# Side-chain choices in a nanobody designed against 8-oxo-dGTP diphosphatase

The target is 8-oxo-dGTP diphosphatase from Bacillales: MQRVTNCILKHQNHILLLQKPSKGWYAMPGGKMEQGENIKESVIREFKEETGLYLMEPKLRGVFTMVKKEQYSLEKEWMMYTFFCDCFEGELLEQSKEGKLKWIPVEEVSNLPTAPSDKFIHQHLLHRQAILYGTFEYGADYQLTDYRFN

The starting nanobody, numbered sequentially along its chain, is: EVQLVESGGGVVQPGGSLRLSCAASGFWGRKGPTYWYRQAAGIERELIAAINHKHRPFYVDSVKGRFTISRDNSENTMYLQMNSLRAEDTGLYYCARFFPDEKGSLGDPFAKFSWGQGTLVTVSS

The two are predicted to dock like this:
Amino acid sequence: MQRVTNCILKHQNHILLLQKPSKGWYAMPGGKMEQGENIKESVIREFKEETGLYLMEPKLRGVFTMVKKEQYSLEKEWMMYTFFCDCFEGELLEQSKEGKLKWIPVEEVSNLPTAPSDKFIHQHLLHRQAILYGTFEYGADYQLTDYRFN
Amino acid sequence: EVQLVESGGGVVQPGGSLRLSCAASGFWGRKGPTYWYRQAAGIERELIAAINHKHRPFYVDSVKGRFTISRDNSENTMYLQMNSLRAEDTGLYYCARFFPDEKGSLGDPFAKFSWGQGTLVTVSS
């Protein structure tokens, strides 16, 4: 099963997001977990690779089962571990290979083109410190067809 | 093109109730969630509730137990029943959802996040 880690980094009432070049979507920096890593090691490495910034004490705030339906009743499933951080070191890369890095004012985040699941995740990460447990189900056309939280 | 229209806002005393509606026109039949947001003066627009085609609700803590979201798929309408209203519930209330065009599955299903015009809720004594 694939495992993915990502993080919201908040600084001076802005969050750092990556605008993807092919679709213009905004995403939390992160990526695939490597063999033998724990989730904290993964998010620190992936975030630094994508942004140039070293997260200082990122805190786990979300554990999500992601399900995507494919054609012919096939499904893909992966785990996503989402962190929050407000302290970092290093200098932001001018450009990531994954897209453009942008500091977004917190008040503008709700207006951004994002994955539909990110609307729930951003709301939680910006307002709550508890871990949100959830399942997100996407259809073959990338519509979010179901969600449930604990 | 789909448009979202909120209605049902007004002035109400603390402890009172209001029922908001969100009607969609145009192509409507997608199974994605429909969201309620609110914006109080001087703060960011925040997600407060959502509901999907399967009638599975989501609420933020500040409204749980007081607000009830529901959806009538046959009329393309979503409702927010707001009970036990408080002064901090004052603000503009928006409904929103993702609307791919009829060919939206061809490559960019997240490109169309659409908002209604908002309906004002004022809770004051």

All structures here are predictions, and each binding outcome is computed from the modelled interface rather than measured.

## The target's 116–120 helix and the Y147 strand

Trial 1 makes N52M+F98L in the starting design, our first parent sequence, and predicted affinity decreases sharply. In the parent, CDR2's N52 hydrogen-bonds to target D146, while CDR3's F98 lies against target T114, P116 and K119. Methionine lacks asparagine's polar amide, and leucine offers less surface than an aromatic ring. Either loss could matter, but the variant cannot be placed reliably on the target, so its contacts are unknown.

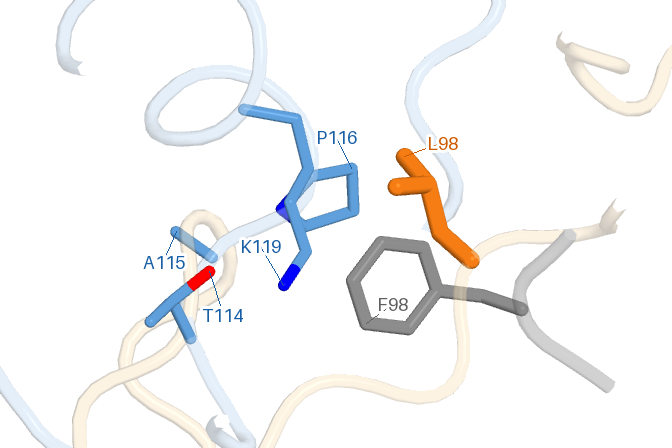
F98L overlaid on the parent's pose, with the old side chain in gray, the new one in orange, and target T114, A115, P116 and K119 in blue. Here and below, any dashes link polar atoms that lie close in one sampled model; a bond that most other predictions lack is treated as absent in the text.

With Y35D+F98L, trial 2 is predicted to bind far worse. Y35, in CDR1, normally hydrogen-bonds to the backbone of target P116 and rests against K119 and F120 in the same helix. No dependable pose emerges. A short, charged aspartate seems a poor match for that largely nonpolar contact, though its effect cannot be separated from that of F98L.

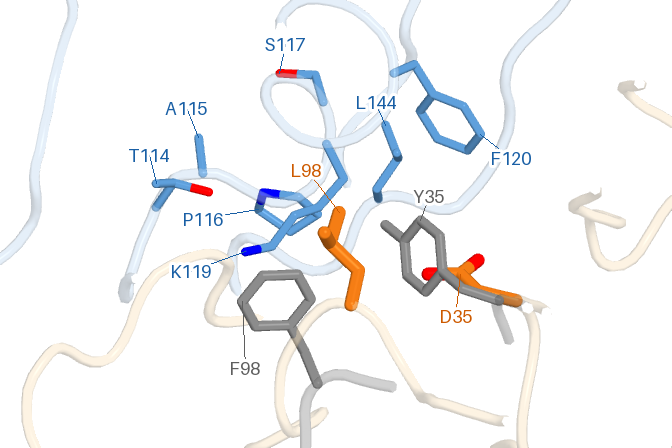
Y35D+F98L overlaid on the parent's pose, near target T114, P116, K119 and F120.

Trial 3 tries A50F+N52S in CDR2, and the modelled interface deteriorates badly. The binder's small A50 sits directly against target F120, so a phenyl ring may not fit there. Serine shortens the side chain that reaches target D146 but can still form hydrogen bonds. Without a trustworthy pose, crowding is only an inference.

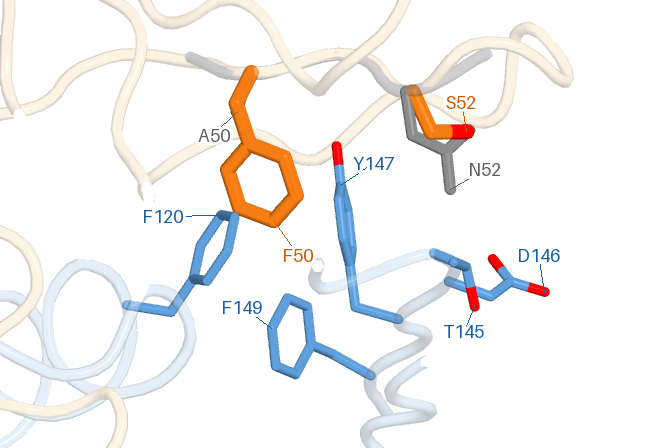
A50F+N52S overlaid on the parent's pose, beside target F120, D146, Y147 and F149.

Y35T stands alone in trial 4, and predicted binding is much weaker. Threonine keeps a hydroxyl but probably cannot reach the backbone of target P116 or cover K119 and F120 as tyrosine does. This one mutation is enough to leave the binder without a well-defined position.

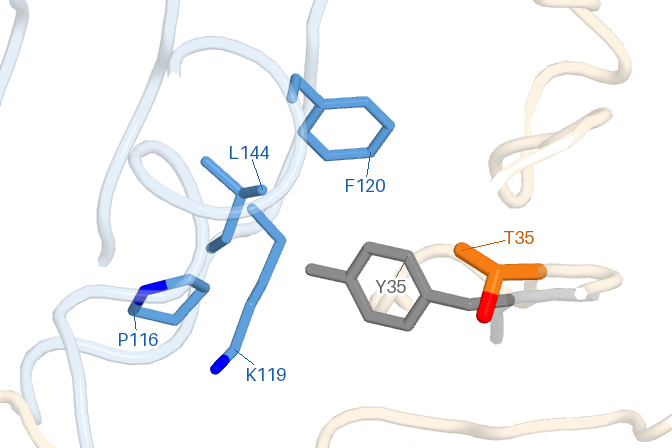
Y35T with target P116, K119, F120 and L144.

## The CDR loops around target residues 142–149

In trial 5, P33Q+G107E+D108F brings a large decrease in predicted affinity. CDR1's P33 occupies a hydrophobic patch formed by target F120, L144 and Y147, which may not suit polar glutamine. In CDR3, the G107 backbone hydrogen-bonds to target K23, and D108 only grazes target K23 and W25. The variant's placement is uncertain, and no single mutation can be blamed.

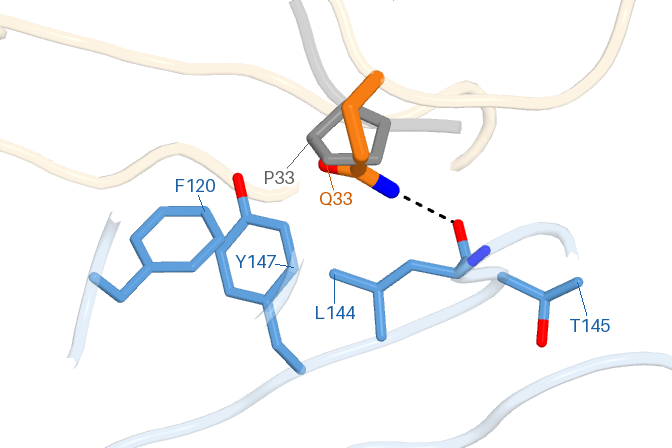
P33Q among target F120, L144, T145 and Y147.

Trial 6 combines R30K+G32A+F58Y, and predicted binding is essentially unchanged. Binder Y58 meets target F120, Y147 and F149 just as phenylalanine does, and A32 stays at the fringe. K30 gives up arginine's contact with target Q143. Binder Y35 also loses its hydrogen bond to target P116, which suggests that its ring matters more than its hydroxyl. The parent sequence stays as it is.

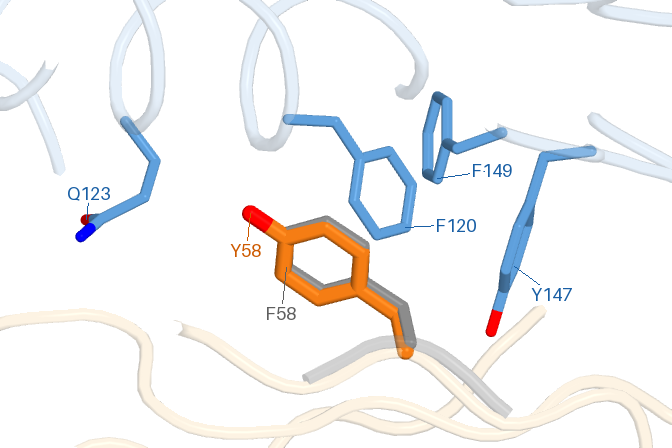
F58Y beside target F120, Q123, Y147 and F149.

The modelled interface deteriorates severely with trial 7's G32Q+F98I+F113D. Binder F98 and F113 both lean on target K119, whose long hydrocarbon stem can support aromatic rings. Aspartate might pair with that lysine's charge, but no credible pose appears to show it. Losing both rings is a plausible cause, and added bulk at binder position 32 could contribute.

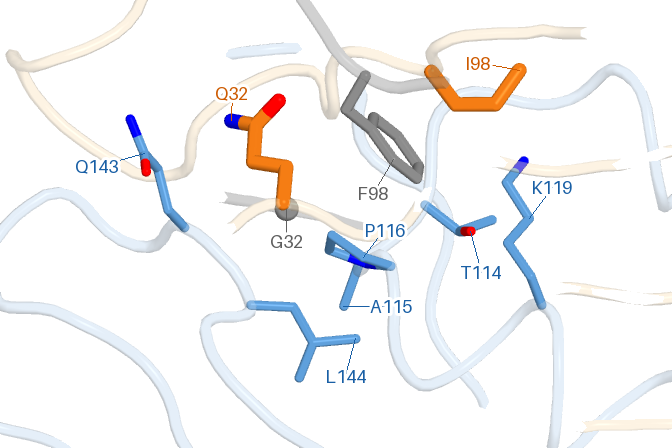
G32Q+F98I with target T114, P116, K119, Q143 and L144.

Trial 8, G32D+P33Q+R56L, is predicted to bind much worse. In the parent, CDR2's R56 forms a salt bridge with target D146 and a hydrogen bond to the backbone of target Y147. A leucine side chain can do neither, while the CDR1 mutations put polar groups near hydrophobic target L144. The complex is too uncertain to distinguish these effects.

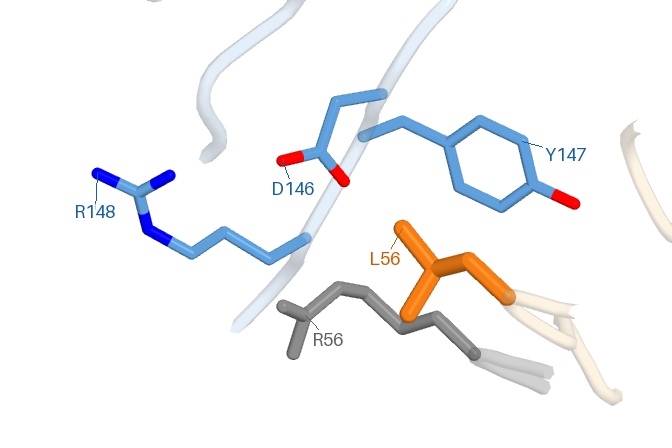
R56L next to target D146, Y147 and R148.

For G32A+F98L+P109D in trial 9, predicted affinity decreases steeply, and the binder finds no reliable position. G32A is tolerated in trial 6, so suspicion falls on CDR3. There, F98L trims the surface offered to the target helix, and P109D puts a charge where proline rests against target Y142.

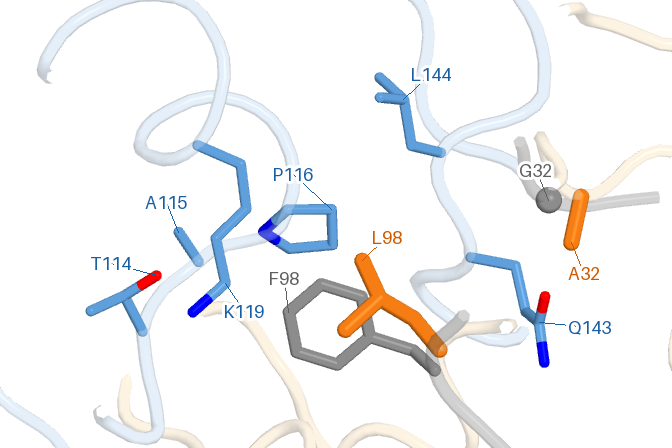
G32A+F98L near target T114, P116, K119, Q143 and L144.

Trial 10 introduces G32N+I51L+G107L, and predicted binding is far weaker. Binder I51 and G107 hydrogen-bond through their backbones, to target Y147 and K23 respectively, so side-chain contacts do not readily explain the result. Replacing two glycines may restrict the shapes the loops can adopt, but there is no dependable pose to check.

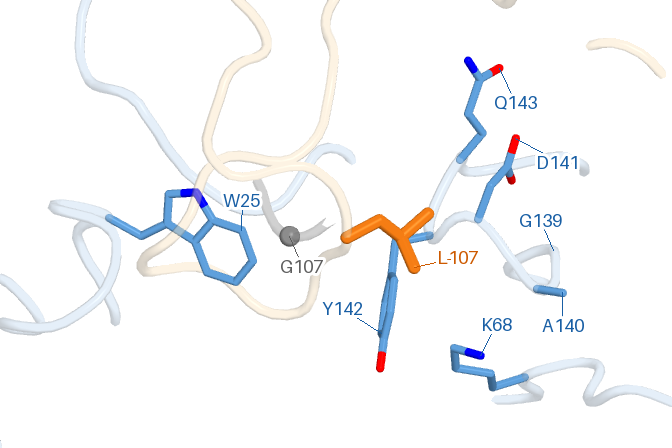
G107L overlaid on the parent's pose, with target W25, K68, D141, Y142 and Q143.

## CDR1 and CDR2 along the L144–Y147 stretch

Trial 11 makes R56S+A111G, and the modelled interface improves. Binder S56 keeps the backbone hydrogen bond to target Y147 while giving up arginine's salt bridge with D146, so that bridge appears dispensable. G111, in CDR3, only brushes target W25, as alanine does.

Elsewhere, binder H53 gains a hydrogen bond to the backbone of target T145, framework R45 gains one to target N111, and framework E44 meets target E108. Smaller side chains may let the nanobody settle differently, though neither mutation is tested alone. This variant becomes the parent sequence.

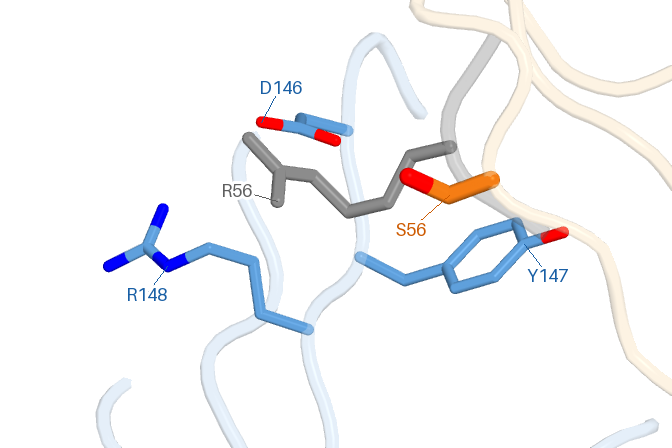
R56S alongside target D146, Y147 and R148.

With P33V alone in trial 12, predicted affinity increases. Valine preserves the hydrophobic contacts with target L144 and Y147 and adds a backbone-to-backbone hydrogen bond with L144. Proline has no backbone NH to donate, so supplying one is a likely reason for the gain. Binder H53 also settles against target T145. P33V is carried forward.

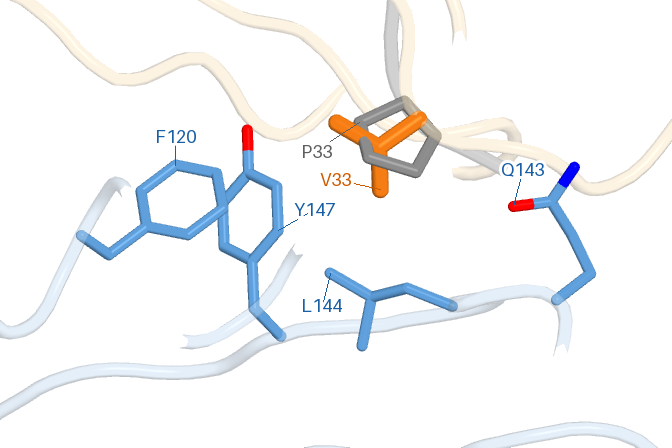
P33V with target F120, Q143, L144 and Y147.

Trial 13 adds A50W+F58V to this parent and is predicted to bind far worse. Binder A50 and F58 both touch target F120, with F58 also covering target Q123, Y147 and F149. Tryptophan probably overfills alanine's space, while valine would leave much of the aromatic patch uncovered. The variant has no convincing pose to confirm either idea.

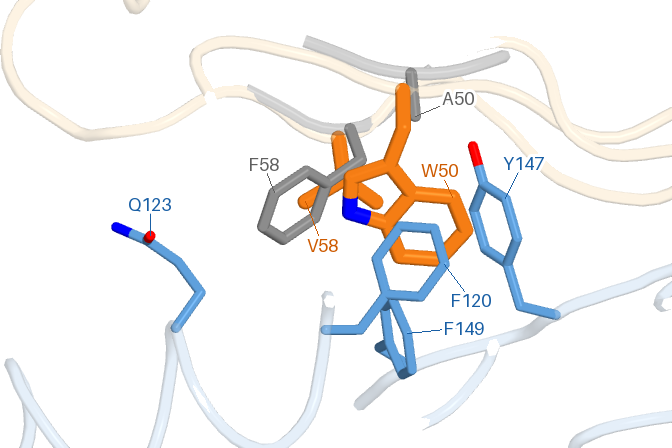
A50W+F58V overlaid on the parent's pose, against target F120, Q123, Y147 and F149.

## The Y142 loop and its neighboring strand

Predicted binding is much weaker for N52H+P57L+P109M in trial 14, and the binder's placement becomes unreliable. In the parent, N52 hydrogen-bonds to target D146 and the Y147 backbone, an arrangement that bulkier histidine may disrupt. Binder P57 hardly contacts the target but could help shape CDR2. The effect of methionine beside target Y142 cannot be separated out.

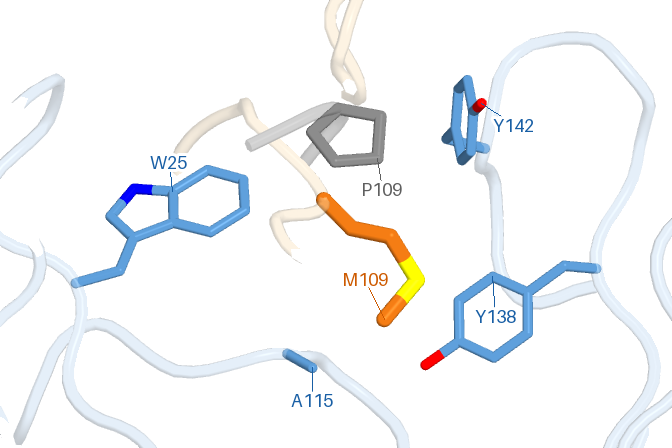
P109M overlaid on the parent's pose, near target W25, A115, Y138 and Y142.

Trial 15 tests F58P+P109M, and the modelled interface deteriorates greatly. Proline removes the binder ring that covers target F120, Y147 and F149, and it may distort the local backbone too. No clear pose is predicted, and since P109M also appears in trial 14, it remains a suspect.

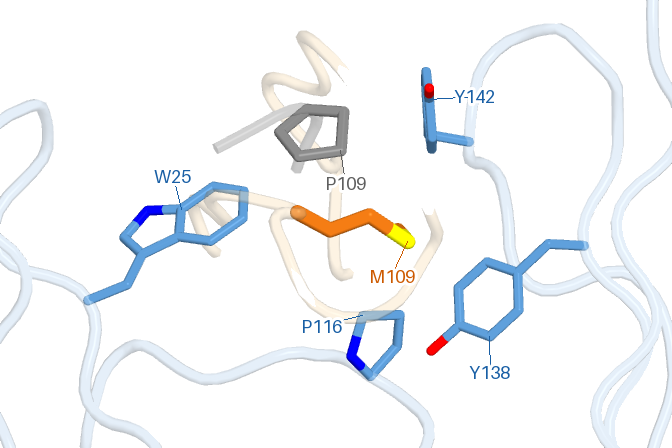
P109M overlaid on the parent's pose, with target W25, P116, Y138 and Y142.

Trial 16, N52S+D108E+P109Y, is predicted to bind better. Binder S52 retains the hydrogen bond to target D146 and nestles against both D146 and Y147. Y109 offers target Y142 an aromatic partner, while binder E108 loses aspartate's hydrogen bond to target S22 and makes no lasting contact.

CDR2's other contacts shift. S56 gains a hydrogen bond to target D146, K54 moves its salt bridge from target D146 to E137, and H53 trades its earlier contacts with target T145 for a bond between backbones. The gain belongs to the mutations as a group, and all three enter the parent sequence. Serine's acceptability here also points toward A50F as the problem in trial 3.

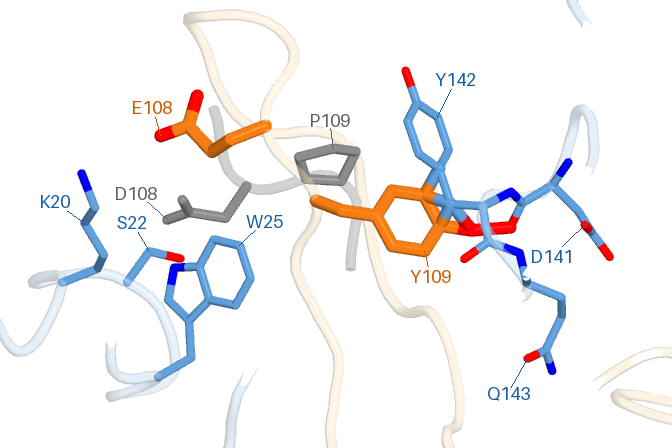
D108E+P109Y near target K20, S22, W25 and Y142.

In trial 17, G29D+V33L+S56K decreases predicted affinity. Binder D29 lands near target D141, where like charges may repel, and K56 loses serine's hydrogen bond to target D146. L33 keeps the backbone bond with target L144 and reaches F120 and T145 as well. However, binder Y35 loses its hydrogen bond to target P116 and its contact with K119, and framework Y37 leaves target S110. The extra contact at position 33 apparently fails to offset these changes, and the parent sequence is kept.

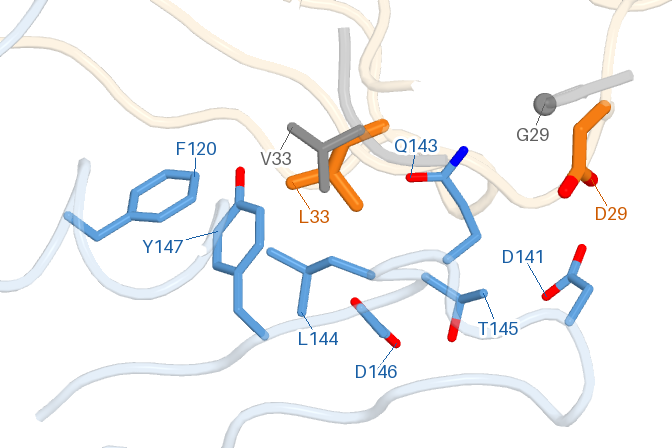
G29D+V33L with target F120, D141, Q143, L144 and Y147.

Trial 18 makes S56F+K103V+Y109R, and predicted binding is weaker. Binder F56 lies against target D146 and R148 but cannot replace serine's side-chain hydrogen bond. In CDR3, V103 gains contact with target Y142, while R109 touches target Y138 and Y142 and brings its positive charge close to target K68. Repulsion and the lost hydrogen bond may outweigh the added packing, so the variant is set aside.

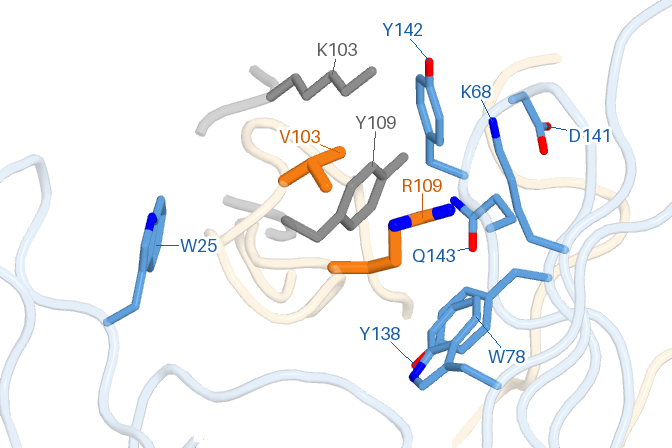
K103V+Y109R among target W25, K68, Y138 and Y142.

## The interface as a whole

The best design is the one from trial 16, which carries P33V+N52S+R56S+D108E+P109Y+A111G and is predicted to bind far better than the start.

Its sequence is: EVQLVESGGGVVQPGGSLRLSCAASGFWGRKGVTYWYRQAAGIERELIAAISHKHSPFYVDSVKGRFTISRDNSENTMYLQMNSLRAEDTGLYYCARFFPDEKGSLGEYFGKFSWGQGTLVTVSS

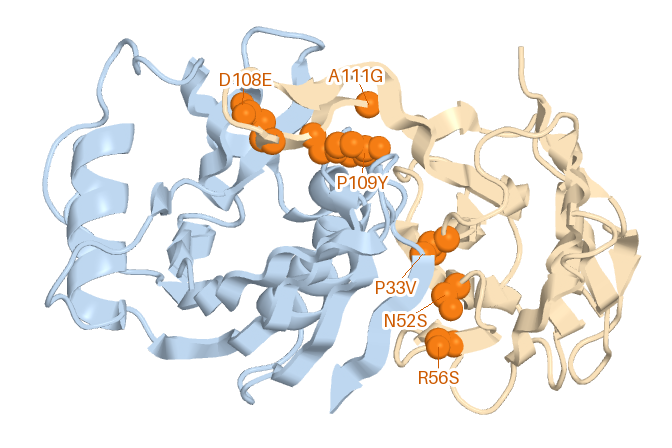
The whole final complex, with the target in pale blue, the binder in pale orange, and the side chains that differ from the start as orange spheres.

Over the target's P116–F120 helix, the predictions favor aromatic side chains at binder positions 35, 98 and 113. The evidence is strongest for Y35, the only one mutated alone. Against target F120, Y147 and F149, they favor a ring at binder position 58, either phenylalanine or tyrosine, with a small alanine beside it at 50.

Along target L144–Y147, the modelled interface relies on backbone hydrogen bonds and compact side chains. Valine at binder position 33 combines a hydrophobic surface with an available NH, and serines at 52 and 56 both hydrogen-bond to target D146. Around this core, the best model places binder Y109 against target Y142 and binder F110 against target W25, with salt bridges from binder K54, D61 and D101 to target E137, R128 and K23, respectively.

Mostly on the evidence of combined mutations, the predictions disfavor removing the central aromatic rings, adding bulk at binder positions 50, 52 or 56, and placing like charges near target D141 or K68. They favor preserving the packing on the helix and the hydrogen bonds along the strand over simply adding more contact.